# Side-chain swaps in a nanobody against a Collinsella SCP-2 protein

The target is an SCP-2 sterol transfer family protein from Collinsella.

Target sequence: MRELFDARAVLFQSEDEGESLCIECAATREGGLAVLQESDGPLTLWCFEESPHRIETEVAPEDMGALLVHFRADNAGMLPAMLRMRFTGHESGQRIRRMLRGLQVPYRVYENAPVR

Starting nanobody, numbered sequentially along the chain: QVQLQESGGGLVQAGGSLRLSCAASGTIVSSWYTGWYRQAPGKERELVAGINTRGSTYYADSVKGRFTISRDNAKNTVYLQMNSLKPEDTAVYYCAVQRRGSYPKYGENAYWGQGTQVTVSS

A model of the two together, with the target as the first chain:
């Protein structure tokens, strides 16, 4: 679960007319990267056919090499702040996935309702 | 070649009604999430109504109870019925389509129509 000293950054957050959206990224304890998008509200229900809704993008520690080289980062912990400088807005998760594809960095996407 | 053709805009008095149509070609419109957006001069484009592949609908608070989105699959067309129109409804109205999982409030649609002007005079 959430373990202590992972670096993290909020990429986008809004609350408007009963609709909430939060996108954040974090270095995982194991040295990978996670990008979490959570939303709740009538637009979420329409877009995803469930609300609340959660999307996670994960890069495993063994797949981080090209990403760290690209950012000239010594470790995953440096990435959240660097990503926040480049990836803001409601589509930051999609834009990060597009970057990962361009760098040929494998990643996994999980779509789940948030655990109650 | 997916194309969306809007029609039905025009000039109308406050309190009046208009029906906008978005006819699709090159695709089956019911396979898309379809939204009606509007943009008034000097304002950002906003989503006012949407209909998903299962027929569930979304409305912005500003139009709830006055606007109705619907789809006629036989005509491959999505409609926006606009009743009790107010001067603040004056805008260019666009239809647009997206797949499930795009968050469209901020404008990420795959295809857009050309827009049709709606002007509501007081």

All structures and binding effects here are predicted, not measured, and may be mistaken.

1. Per the model, Y58Q probably impairs recognition of the target severely. In the starting binder, Y58 of CDR2 lies against the target's P42, L43 and W46, whereas the mutant has no reliable docked position. The smaller, polar glutamine presumably cannot replace a broad ring on this hydrophobic patch. The starting binder remains the parent sequence.

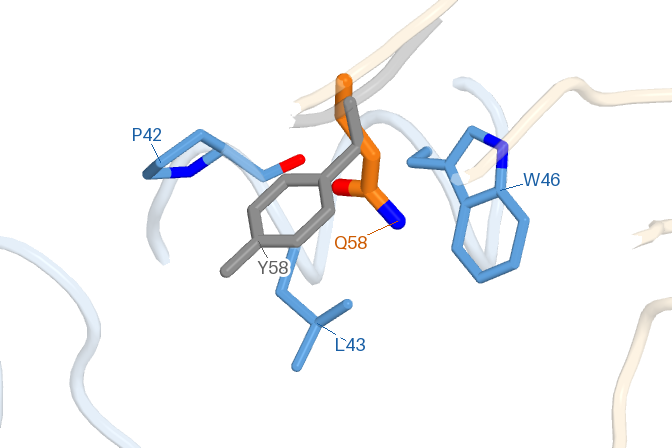
Y58Q laid onto the earlier design's pose beside target P42, L43 and W46, with the old side chain gray, the new one orange and target residues blue. Throughout, dashed lines are the polar contacts of just the one model drawn; the text follows the consensus of the predictions, so the two can differ.

2. In silico, the affinity of G50H+T57I+Y106T falls far below that of the parent sequence. G50 and T57 of CDR2 only graze target W46, while Y106 of CDR3 rests against target F12 and H90 and hydrogen-bonds to S14. The mutant cannot be placed with confidence. Lost aromatic contact or crowding near W46 could be responsible, and all three swaps are dropped.

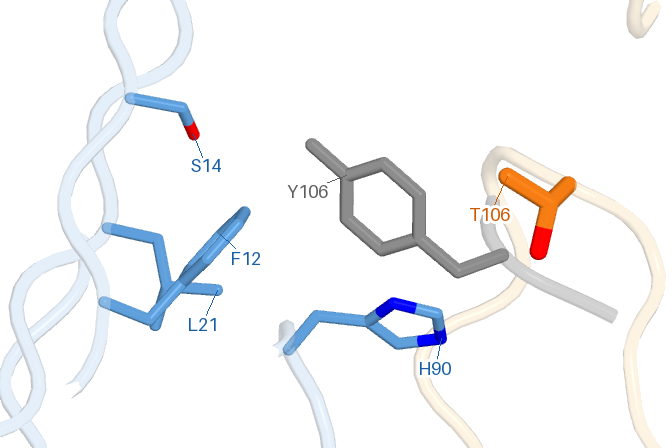
Y106T with target F12, S14, L21 and H90.

3. Y33F+N52I is predicted to bind more strongly than the parent sequence. In CDR1, F33 keeps the tyrosine's contact with target W46 but gives up C47 and a hydrogen bond to E49. In CDR2, I52 meets W46 as the asparagine did, with a nonpolar surface that may suit the indole better. Binder N109 gains a backbone hydrogen bond to target Q94, while binder R100 releases target F48. Neither swap can be credited alone, and both are carried forward.

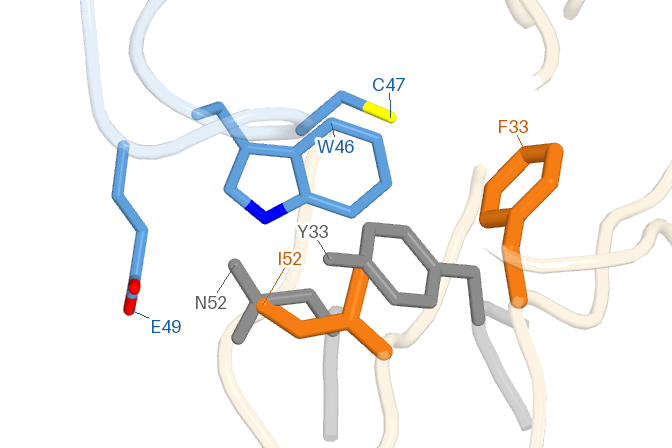
Y33F+N52I with target W46, C47 and E49.

4. The modeled complex suggests that F33L+Y58F+P104M tightens binding relative to the parent sequence. L33 adds target E49 to its W46 contact, and F58 stays on W46 while exchanging L43 for P42 and L45. In CDR3, M104 only brushes target L43 and C47, where proline sat snugly. The binder shifts, bringing its framework Y37 and L47 onto W46 but breaking the salt bridges from its R54 and K105 to target E49 and D16. Fuller coverage of W46 may outweigh those losses. This mutant becomes the parent sequence.

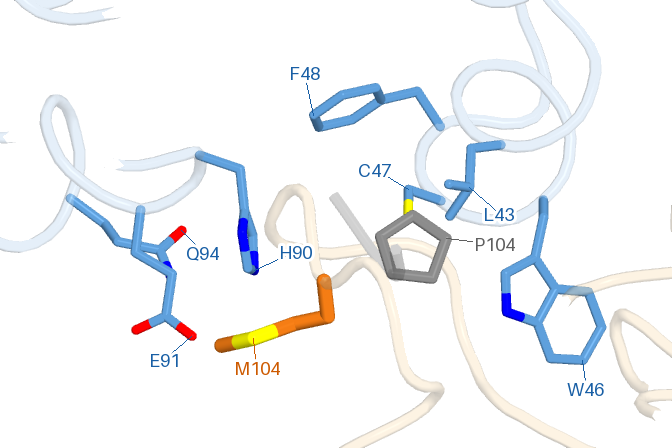
P104M with target L43, W46, C47, F48, H90, E91 and Q94.

5. The T53W+G101Q+S102D mutant is likely to bind far less avidly than the parent sequence. Before the swaps, binder T53 hydrogen-bonds to target E49, G101 pairs backbone to backbone with target C47, and S102 hydrogen-bonds to target Q94. All these bonds vanish as the binder moves: W53 finds no lasting partner, and Q101 and D102 make only glancing contacts. Larger residues may fit these close approaches poorly. The swaps are discarded.

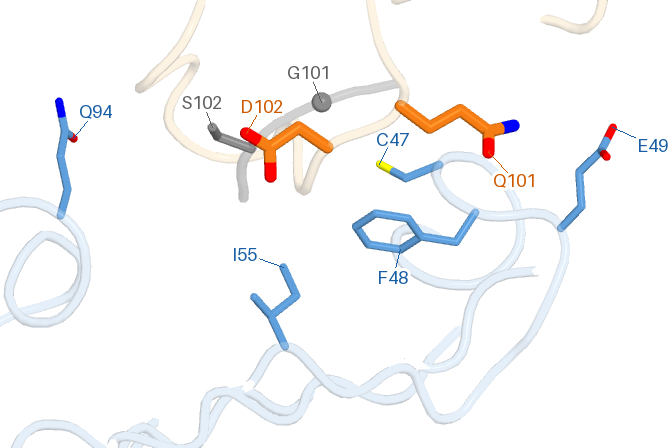
G101Q+S102D with target C47, F48, E49, I55 and Q94.

6. The binder with E108D is predicted to outbind the parent sequence. E108 of CDR3 sits near the like-charged target E91. The shorter aspartate still faces that repulsion, but it now lies against E91 and hydrogen-bonds to target H90. The pose changes too: binder I52, S56 and R54 engage target W46 and E49, while binder L33 lets go and Y37 loses its hydrogen bond. The gain belongs to this swap, though it may arise from the new bond or the repositioning. D108 is kept.

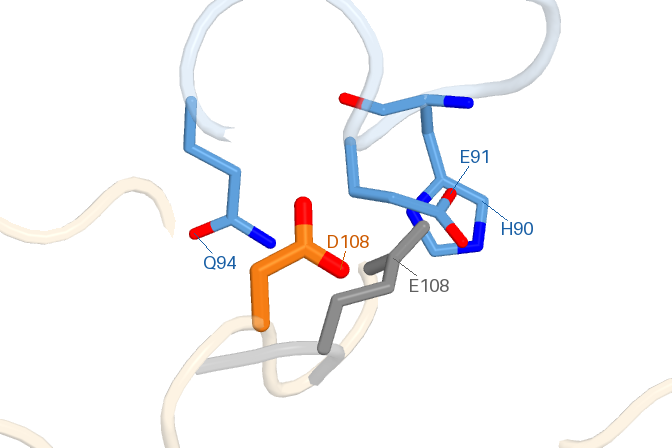
E108D with target H90, E91 and Q94, the old binder laid onto the new pose.

7. Per the model, S56R+T57I+Y103T+Y106F probably causes a large loss of recognition. In the parent sequence, S56 and the T57 backbone hydrogen-bond to target W46. Y103 of CDR3 spans target L21, S39, L43 and F48 and hydrogen-bonds to E19, while Y106 bonds to target S14. No dependable pose emerges for the mutant, plausibly because several anchors change at once. None of the swaps is retained.

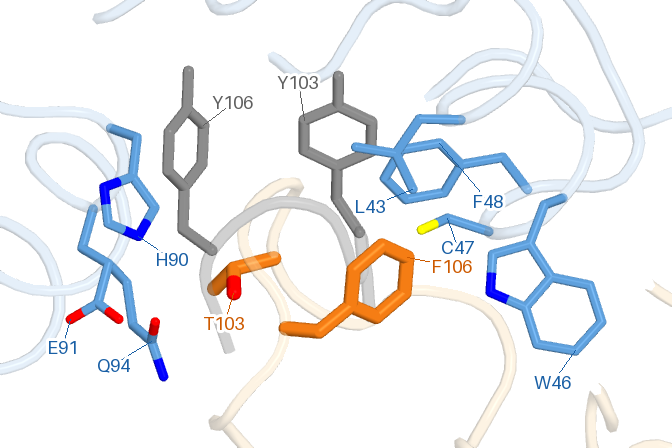
Y103T+Y106F with target L43, W46, C47, F48, H90, E91 and Q94.

8. In silico, I51G lowers affinity relative to the parent sequence. This CDR2 position only skims target W46 with either residue, so direct contact does not explain the decline. Elsewhere, binder T57 loses its backbone bond to W46, binder Y106 leaves target L21, and R100 replaces R54 as the binder's partner for target E49. Glycine may loosen the support beneath CDR2, and I51 stays.

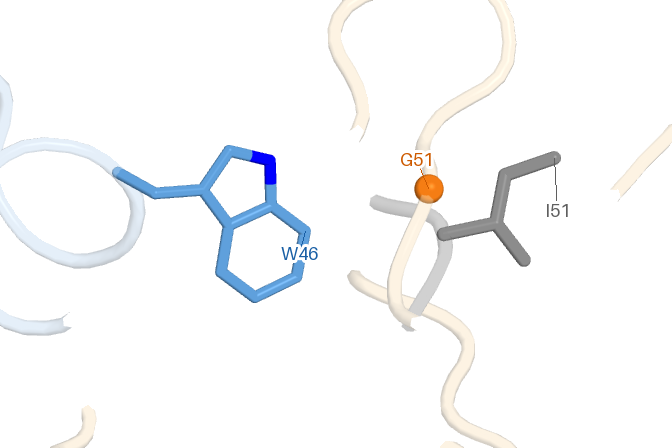
I51G with target W46.

9. G50W+R100W+D108N is computed to be much weaker than the parent sequence. Binder G50 and R100 make only marginal contact with target W46 and V115, respectively, whereas D108 bonds to target H90. The mutant yields no trustworthy complex. Asparagine should ease the repulsion from target E91, but the bulky tryptophans may mask any benefit. The parent sequence stands.

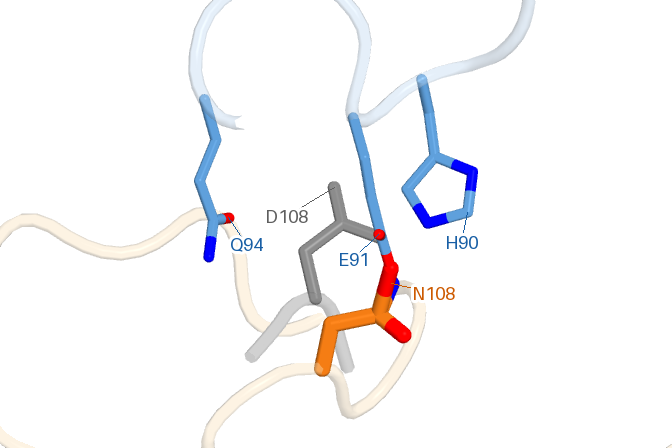
D108N with target H90, E91 and Q94.

10. The modeled complex suggests that F58Y+Y103F+N109D greatly loosens binding relative to the parent sequence. Binder position 58 keeps its contacts with target L43 and W46. F103, lacking a hydroxyl, loses the bond to target E19 and also leaves F48, while D109 touches target Q94 without the asparagine's hydrogen bond. Binder Y106 additionally parts from target F12 and S14. The damage appears to center on CDR3, and the mutant is set aside.

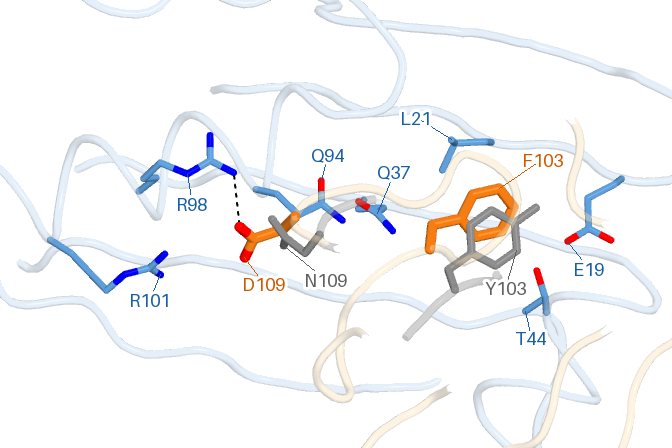
Y103F+N109D with target E19, L21, Q37, T44, Q94, R98 and R101.

11. The F58L+R100S+Y103F mutant is likely to bind much less avidly than the parent sequence. It removes the binder's ring from target L43 and W46, its hydroxyl from target E19, and an arginine that scarcely reaches target V115. Its position on the target is unresolved. The first two losses are plausible causes, but their shares cannot be separated. No swap is adopted.

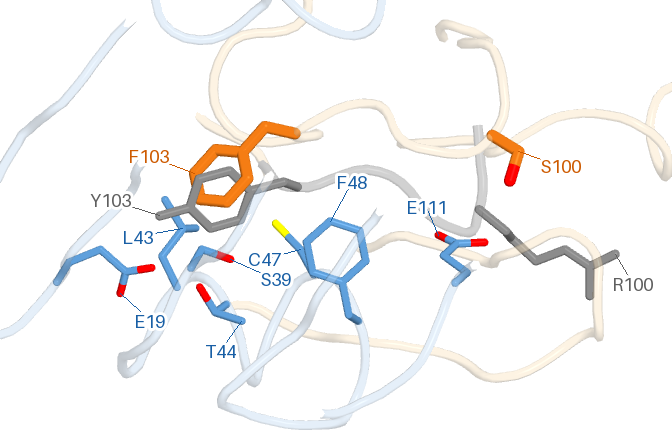
Y103F+R100S with target E19, S39, L43, T44, C47, F48 and E111.

12. The binder with I52N+Y103F+Y106F is expected to underperform the parent sequence by a wide margin. N52 still meets target W46, and F103 keeps broad contact but cannot hydrogen-bond to target E19. F106 retains target H90 while losing F12, L21 and the bond to S14. The binder shifts, and its S56 and T57 lose their bonds to W46. The tyrosine hydroxyls may help hold CDR3 in register. The parent sequence is unchanged.

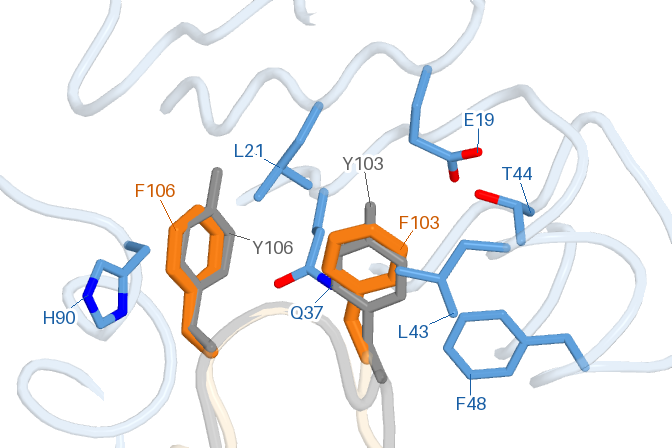
Y103F+Y106F with target E19, L21, Q37, L43, T44, F48 and H90.

13. Per the model, S102E probably impairs recognition heavily. Both serine and glutamate at this CDR3 position make only slight contact with target C47 and F48, so the contacts leave the result unexplained. A longer, charged side chain may be hard to accommodate beside these nonpolar residues. S102 is retained.

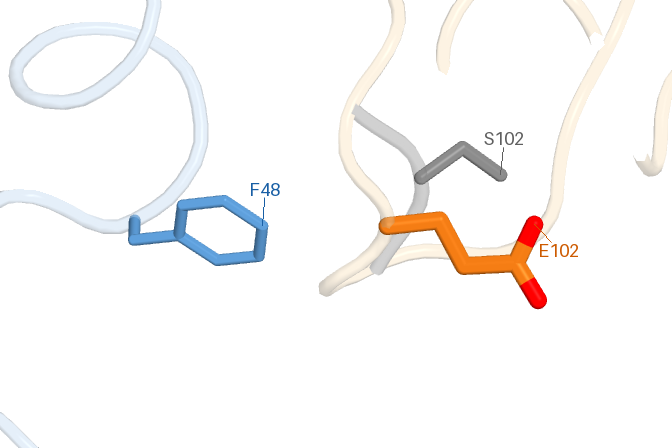
S102E with target F48.

14. In silico, L33N+I52L+F58Y+N109G improves affinity over the parent sequence. Binder position 33 has no persistent target contact before or after. L52 preserves the contact with target W46, and Y58 those with L43 and W46. G109 gives up a hydrogen bond to target Q94, while binder R54 settles against its salt-bridge partner, target E49. These modest changes do not clearly account for the gain or single out a swap. All four are carried forward.

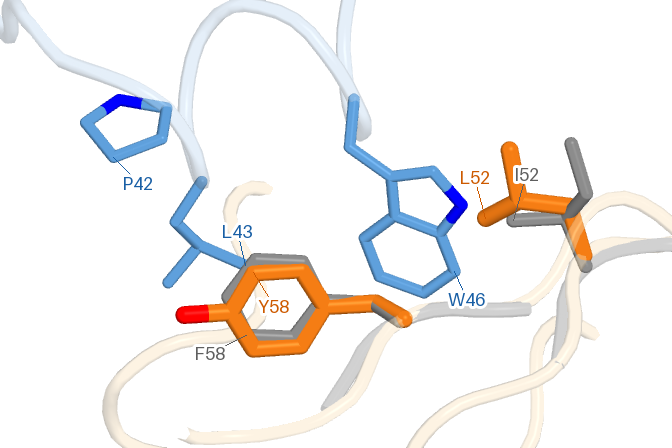
F58Y+I52L with target P42, L43 and W46.

15. G101S+S102K is predicted to be far weaker than the parent sequence. The binder's original glycine and serine lie lightly against target F48, with S102 also near C47, and the mutant has no credible pose. Since acidic and basic replacements at 102 both accompany large declines, size or loop shape may matter more than the sign of the charge. Both swaps are rejected.

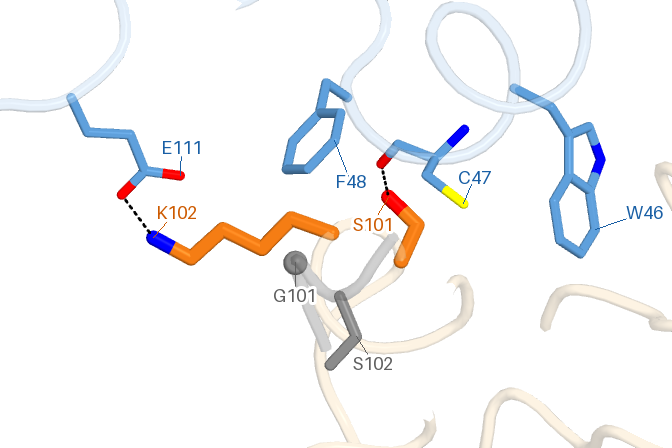
G101S+S102K with target W46, C47, F48 and E111.

16. The modeled complex suggests that I51L+S56D+Y58I+D108L loosens binding sharply relative to the parent sequence. L51 and D56 have no stable target contact, so the serine's bond to target W46 disappears. I58 stays on W46 but trades L43 for P42 and L45. L108 loses the bond to target H90 and hardly reaches E91. In the shifted pose, binder N33 engages target E49, but binder R54 loses its salt bridge there. Weakened anchoring in both CDR2 and CDR3 probably contributes, and the swaps are dropped.

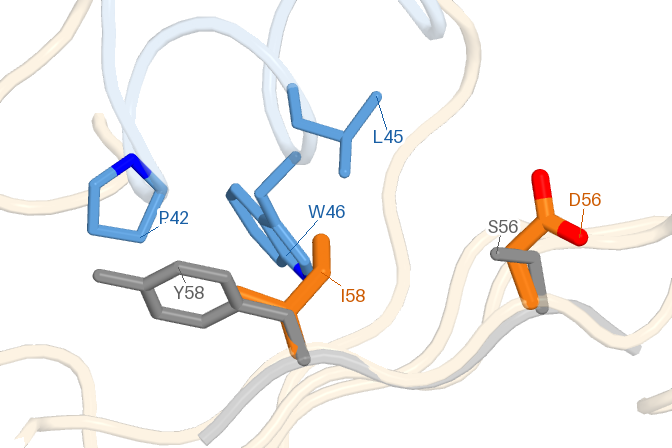
Y58I+S56D with target P42, L45 and W46, the old binder laid onto the new pose.

The best design overall is mutant 14, which differs from the start by Y33N+N52L+P104M+E108D+N109G. It is predicted to bind far better than the starting nanobody, with a confidently modeled interface.

Final sequence: QVQLQESGGGLVQAGGSLRLSCAASGTIVSSWNTGWYRQAPGKERELVAGILTRGSTYYADSVKGRFTISRDNAKNTVYLQMNSLKPEDTAVYYCAVQRRGSYMKYGDGAYWGQGTQVTVSS

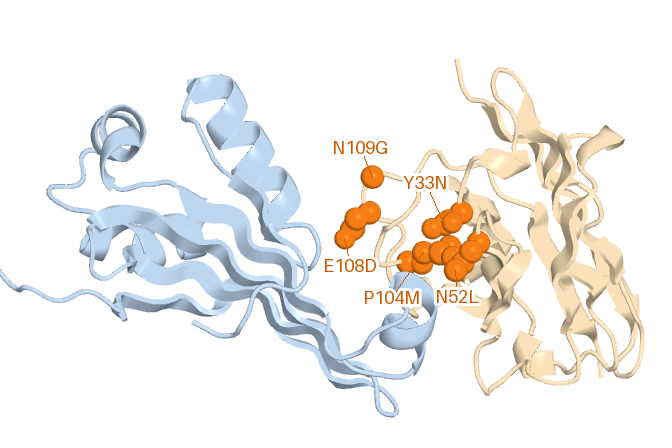
The whole final complex, with the target pale blue, the binder pale orange and side chains that differ from the start as orange spheres.

The predictions favor a binder that surrounds the target's helical L43 and W46. This calls for an aromatic ring at binder position 58, aliphatic residues at 52 and 104, and hydrogen bonds from S56 and the T57 backbone, with I51 apparently supporting CDR2. Toward the target's strands, they favor tyrosines at binder 103 and 106, whose rings cover nonpolar surface while their hydroxyls reach target E19 and S14, although neither is swapped alone. Binder R54 and K105 complement target E49 and D16, and aspartate is preferred to glutamate at 108, beside target H90.

The clearest swaps to avoid in the binder are Y58Q, S102E and I51G, each predicted to weaken binding on its own. Combined mutants also argue, less directly, against enlarging G50 or G101 and against removing either tyrosine hydroxyl at 103 or 106.